# Side-chain changes in a minibinder against an Rv3235 family protein

The target was an Rv3235 family protein from Saccharopolyspora, possibly a single domain of it.

Target sequence: MTLSLTDPVPTAEMGEPESSSAAAVAAFLGRCVFGVLSGRIPPEAVRGHLTGQALSSLLAIRLREARSPDCRLRSVHACPITRSRVEACVLVGAHRVRALVLRAEWTAGRWSCTRLSLV

Starting binder, 93 residues: MEFKFKSKEKLNKIAKKLAEKVKKKLGLNFNKDGSHYIFAIQEDDNIYFLIRTDKETYLVELDKDNKPKVVNIDDKSKQKIILDILKEVLKEQ

Structure prediction before any mutation:
Amino acid sequence: MTLSLTDPVPTAEMGEPESSSAAAVAAFLGRCVFGVLSGRIPPEAVRGHLTGQALSSLLAIRLREARSPDCRLRSVHACPITRSRVEACVLVGAHRVRALVLRAEWTAGRWSCTRLSLV
Amino acid sequence: MEFKFKSKEKLNKIAKKLAEKVKKKLGLNFNKDGSHYIFAIQEDDNIYFLIRTDKETYLVELDKDNKPKVVNIDDKSKQKIILDILKEVLKEQ
């Protein structure tokens, strides 16, 4: 299979040499998001790390998803798409595994979560 | 028996084949901005494929006995397509 470097399917290969920066960004933002969803972190504490659209998505997920005390952050996986953009998959749950899918972008001197969904 | 891929390169190769076949079979596009992608993740005894497309995201679990399931949608025809493709790719390995 021949894929261009811009195709997202090679992200598994592009993610193999995960830079510590991409992994660190994904881990930080993933912990922020999961902390809010689990009730350990107030949304105000993470507001500066999400865009308005991403914060709205976070709050909508929190509203529709029942809290489970045994739900845990299982693992964080990152793919640096560009120097200023990371796509991340955060596996969460206890018995049933789900994925928090987030996009981080570097703008105005910081990394922010710009998109978020739970699958 | 156990999924034998202790190598990230082998797992990535499977993910690339899976993505190509899913793209063709479902008429999906993976574009340059990274909005369509696949993660292949090994976690303990399980493997997860996250397949993000222009229309839907699928989370596929492959358990320790190599029994696959699509865990996040109920559409049985889409499930069958994705699972048949995965089985084909795994047989090629």

The site lay mainly on the target's strands, where Cys79, Ala88, Cys89, Leu91, Val101 and Val119 offered nonpolar surface alongside His77 and the charged Arg74 and Glu87. The binder met it with three strands and a loop. Nothing was tested experimentally, and all structures and effects on binding are model predictions. Each variant was made from, and compared with, the best design so far, called the reference. All changes were in the binder.

## The second strand and its neighbours

L50Y was predicted to weaken binding severely. The binder's Leu50, on its second strand, had rested against target Cys89 and Val101, whereas the variant could not be placed reliably on the target. A larger ring with a polar hydroxyl probably suited this nonpolar spot poorly.

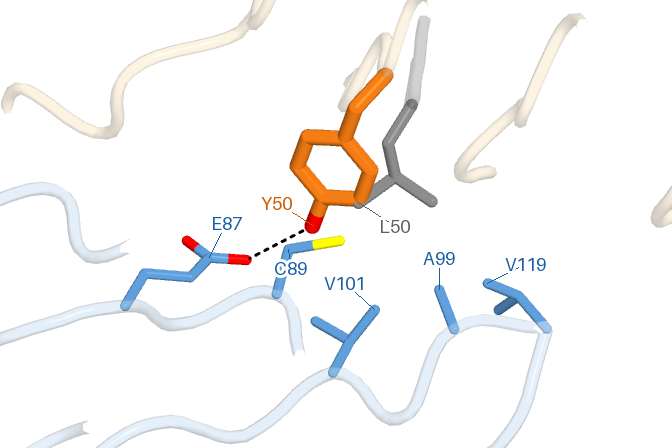
L50Y near target Cys89 and Val101, with the old side chain in gray, the new one in orange and target residues in blue. The close-ups each come from a single predicted structure, whose polar contacts are dashed; the discussion ignores those that don't recur across predictions.

Predicted affinity was also far lower for N12V+K32R+E43R+L50Y, which again lacked a dependable pose. Binder positions 12 and 32 had made no lasting contact. E43R, on the first strand, put a positive charge where the binder's Glu43 had paired with target Arg74, but L50Y alone could account for the result.

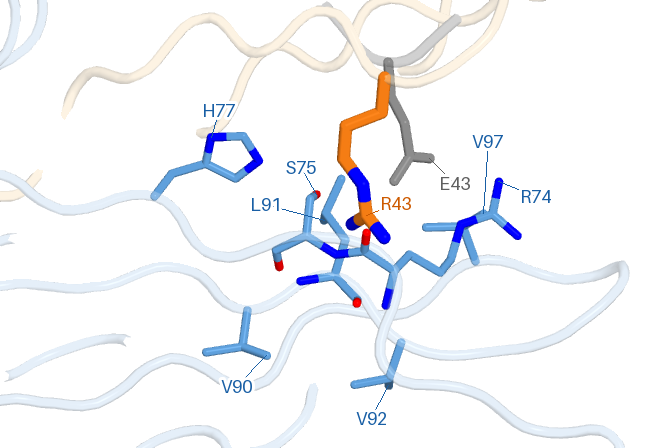
E43R near target Arg74 and Ser75, with the variant laid onto the earlier design's pose.

A15D+E20R+G34A+L50A was predicted to impair binding. The binder's Ala50 only grazed target Cys89 and did not reach Val101, its loop residue 34 lost faint contacts, and the pose shifted. Positions 15 and 20, on the first helix, stayed out of contact. Lost nonpolar packing was a plausible cause, although no change was isolated.

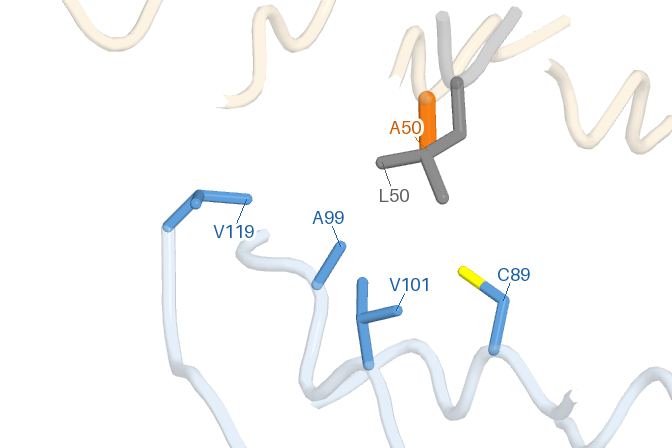
L50A with target Cys89, Ala99, Val101 and Val119.

## The edges of the site and the third strand

E9D+A19G+E43P+T57I was predicted to be tolerated, and the reference was kept. The binder's Pro43 gave up the salt bridge to target Arg74 and the hydrogen bond to Ser75, touching Leu91 instead. In the shifted pose, binder Asp44 took over the salt bridge, perhaps compensating. On the third strand, Ile57 added target Val101 to the existing Val119 contact, while the two helix changes touched nothing consistently.

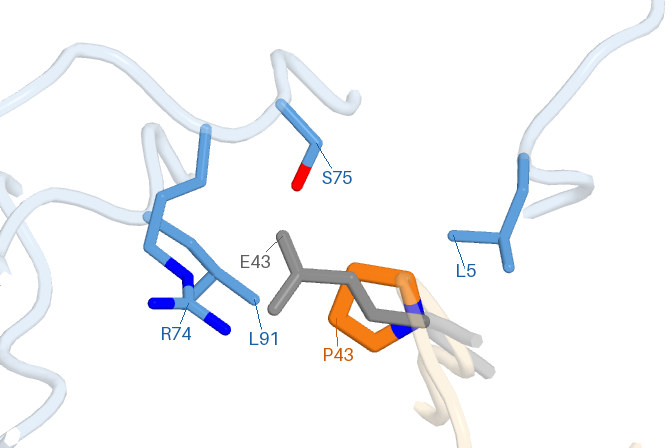
E43P with target Arg74, Ser75 and Leu91.

K8M+Y37H+Y48H+T57E left predicted affinity about the same and was not adopted. The binder's His48 still lay against target Leu91 and Val97, Glu57 still met Val119, and Met8 made no contact. In the loop, binder His37 lost the tyrosine's hydrogen bond to target Glu87. The pose moved and binder Asp33 paired with target Arg115, so gains and losses may have balanced.

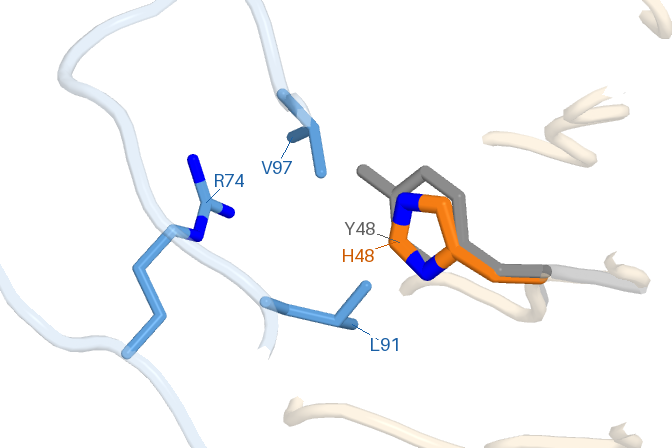
Y48H with target Arg74, Leu91 and Val97.

E9D+L50F+L59F+N72S was predicted to be highly damaging. Binder Phe50 retained target Cys89 and Val101, Phe59 reached beyond Arg98 to Leu91 and Ala99, and Ser72 settled against Val119; position 9 stayed uninvolved. However, binder Phe39 lost target Ala88, and binder Ile41 lost Leu91. The added rings may have crowded the first strand's packing, though neither was tried alone.

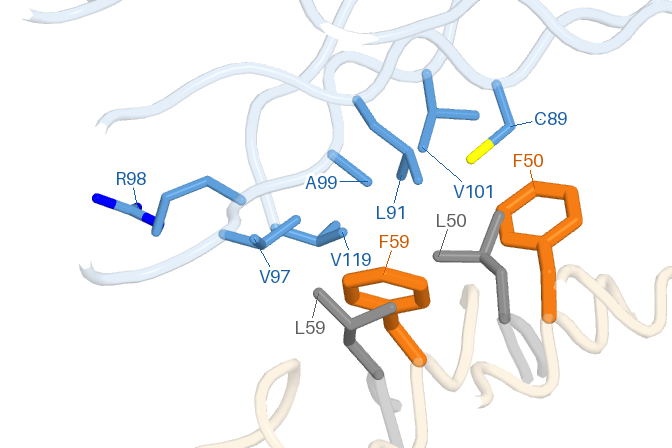
L59F and L50F with target Cys89, Leu91, Arg98, Ala99 and Val101.

With E43K, predicted affinity was lower. The binder's Lys43 hydrogen-bonded to the backbone of target Arg74 but could not form a salt bridge with it, and the pose shifted. Binder Asp44 stepped in, as it had beside proline, which suggested that the added positive charge mattered more than the missing acid.

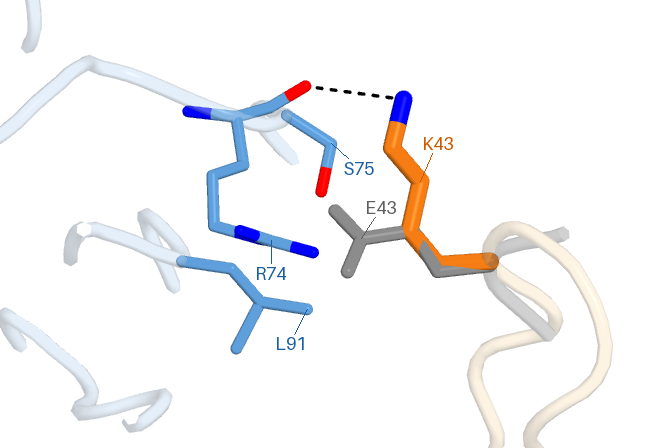
E43K with target Arg74, Ser75 and Leu91.

## The loop and the first strand

Y37K was predicted to strengthen binding and became the reference. The binder's Tyr37 had packed and hydrogen-bonded against target Glu87, whereas Lys37 had no stable partner. The binder repositioned: its Asp33 gained a salt bridge to target Arg115 and a backbone hydrogen bond to Arg103, while its Phe39 left target His77, Ala78 and Cys79. The new seating may have helped, but the Arg115 pairing had also appeared with His37 without a net gain, so the explanation was incomplete.

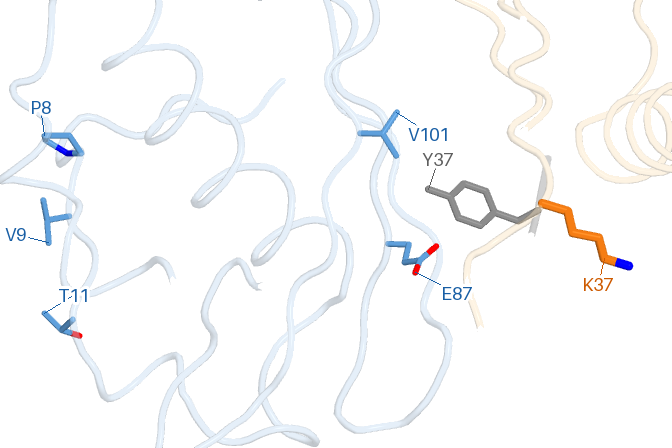
Y37K with target Glu87 and Val101 among the surrounding residues.

E43D made no appreciable difference to predicted binding and was not carried forward. The shorter acid kept the salt bridge to target Arg74, the hydrogen bond to Ser75 and the packing on Leu91, and binder Asp44 also paired with Arg74. Either acid appeared to suit this edge.

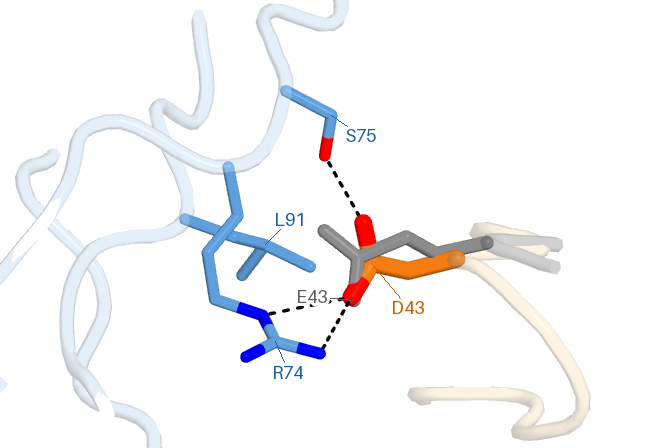
E43D with target Arg74, Ser75 and Leu91.

F39R was predicted to impair binding greatly. The binder's Phe39, on the first strand, had covered target Glu87, Ala88 and Cys89. Arg39 abandoned them for target His77, hydrogen-bonding to its backbone, and binder Ile41 lost target Leu91. A flexible, charged chain was probably a poor substitute for a flat, hydrophobic ring.

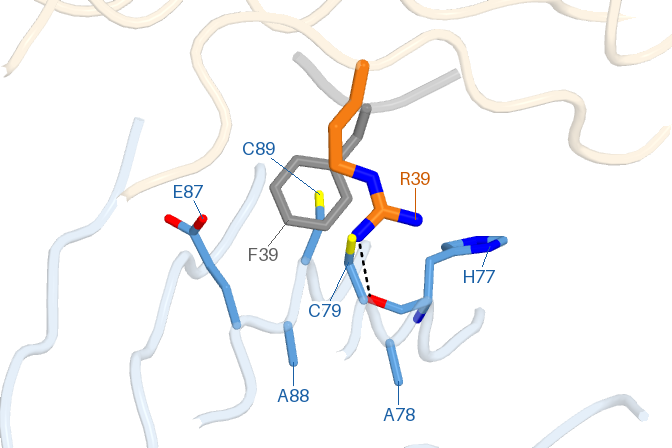
F39R with target His77, Glu87, Ala88 and Cys89.

F39Y was predicted to weaken binding. The ring stayed on target Ala88 and Cys89 but lost Glu87, and binder Asp33 no longer packed against target Arg115. The added hydroxyl gained no hydrogen bond to the target and may have been costly to bury.

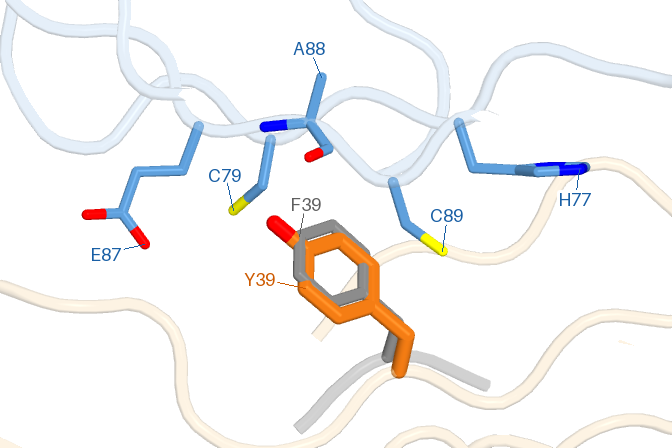
F39Y with target Glu87, Ala88 and Cys89.

Predicted affinity was much lower with I41P. The binder's Ile41 had sat among target His77, Cys89 and Leu91, whereas proline merely brushed His77. The pose changed, and a new salt bridge from binder Lys37 to target Glu87 did not make up the difference. Proline offers little side-chain reach and lacks a backbone NH, so it probably disturbed both the packing and the strand.

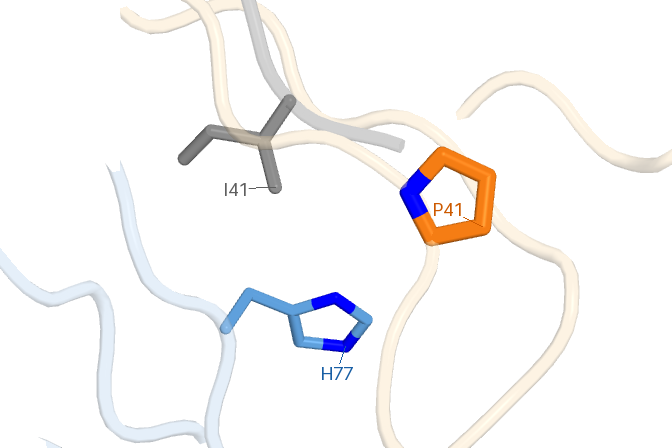
I41P near target His77, with the old binder laid onto the new pose.

H36I+E43Y+T57I+E61V was predicted to be severely damaging, and no trustworthy complex emerged. The binder's His36 had packed against target Cys79, Ile81 and Glu87, with a backbone hydrogen bond to the last, and its Glu43 had paired with target Arg74. Binder Thr57 had touched target Val119, and Glu61 had only skimmed Val97. T57I had appeared in a tolerated variant, making positions 36 and 43 likelier causes, though blame could not be assigned.

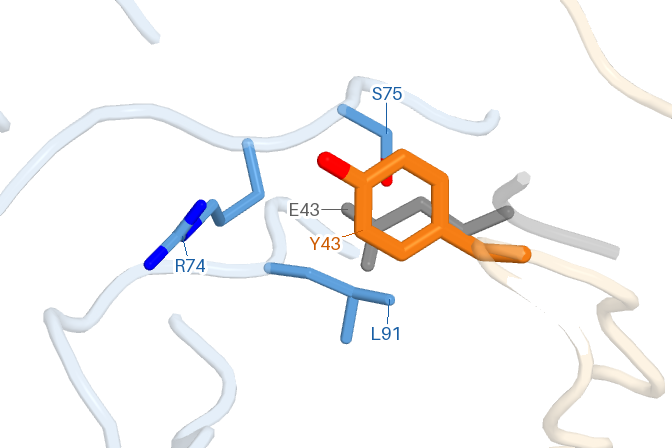
E43Y with target Arg74, Ser75 and Leu91.

K37R+F39W+I41M+D74K was predicted to be advantageous and became the reference. The binder's Trp39 kept target Glu87, Ala88 and Cys89 and extended over His77, Ala78 and Cys79, while its Met41 retained the isoleucine's partners. Binder Arg37 and Lys74 made no persistent contact, and binder Leu50 and Arg52 lost some packing. The broad indole ring was the most plausible source of the gain, but it was not tested separately.

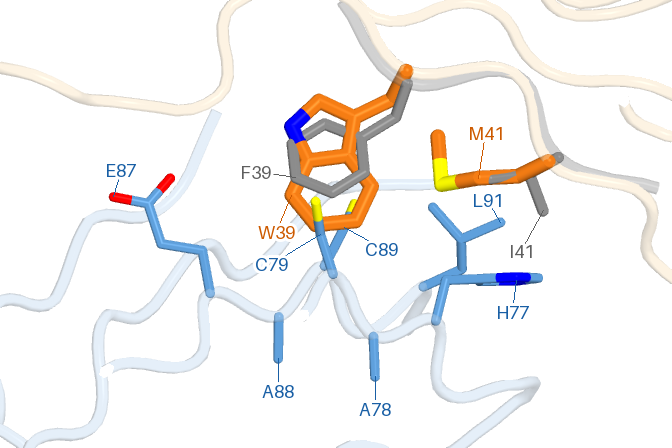
F39W and I41M with target His77, Ala78, Cys79, Glu87, Ala88, Cys89 and Leu91, with the old binder laid onto the new pose.

## The second helix and the patch around target Leu91

I81S was predicted to impair binding. Position 81, on the binder's second helix, had no steady contact with the target before or after. Even so, binder Met41 lost target Leu91, and binder Glu43 lost its hydrogen bond to target Ser75. The small, polar serine may have loosened the fold supporting the first strand.

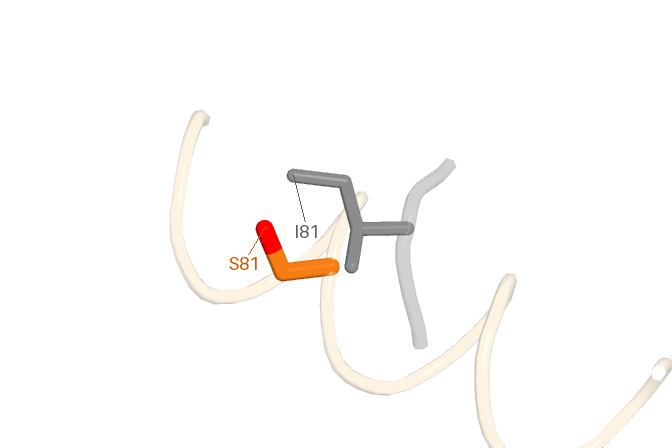
I81S in the binder, with no target residue close enough to be drawn.

M41H was predicted to weaken binding sharply and gave no reliable pose. The binder's Met41 had packed against target His77, Cys89 and Leu91. A rigid, polar imidazole presumably fitted this space less well than methionine or isoleucine.

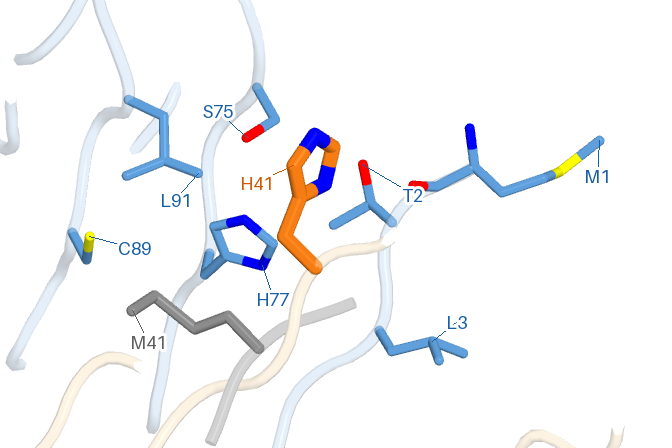
M41H with target Ser75, His77, Cys89 and Leu91.

## What the target favors

The best design carried Y37R+F39W+I41M+D74K relative to the start. Its predicted affinity was far higher, and its interface was modelled with confidence.

Final binder: MEFKFKSKEKLNKIAKKLAEKVKKKLGLNFNKDGSHRIWAMQEDDNIYFLIRTDKETYLVELDKDNKPKVVNIKDKSKQKIILDILKEVLKEQ

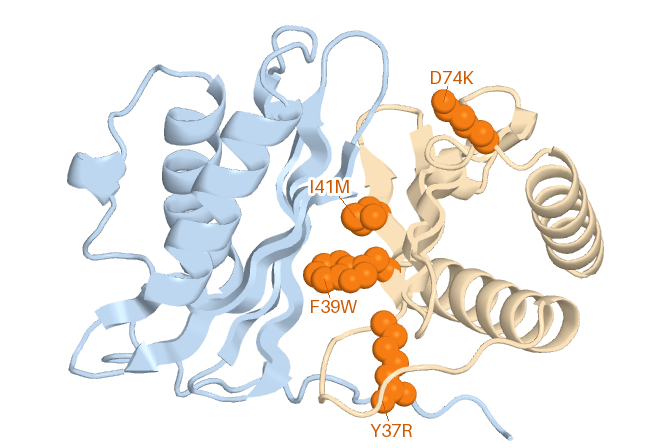
The final complex, with the target in pale blue, the binder in pale orange and side chains that differ from the start as orange spheres.

The predictions favored a hydrophobic first strand: a broad aromatic without a hydroxyl at binder position 39, tryptophan in the best design, and methionine or isoleucine at 41, against target His77, Cys89 and Leu91. Binder position 43 suited either acid opposite target Arg74, although proline was tolerated in combination. In the binder's loop, a basic residue at 37 was preferred to tyrosine, Asp33 engaged target Arg103 and Arg115, and His36 covered target Cys79, Ile81 and Glu87. Binder Tyr48, Thr57, Leu59 and Asn72 supplied further packing, and its Arg52 paired with target Glu87.

The predictions argued against arginine or tyrosine at binder position 39, proline or histidine at 41, and a positive charge at 43. They also favored keeping the binder's Leu50 and Ile81, although neither was a steady contact in the final complex, since every variant that replaced either had lower predicted affinity.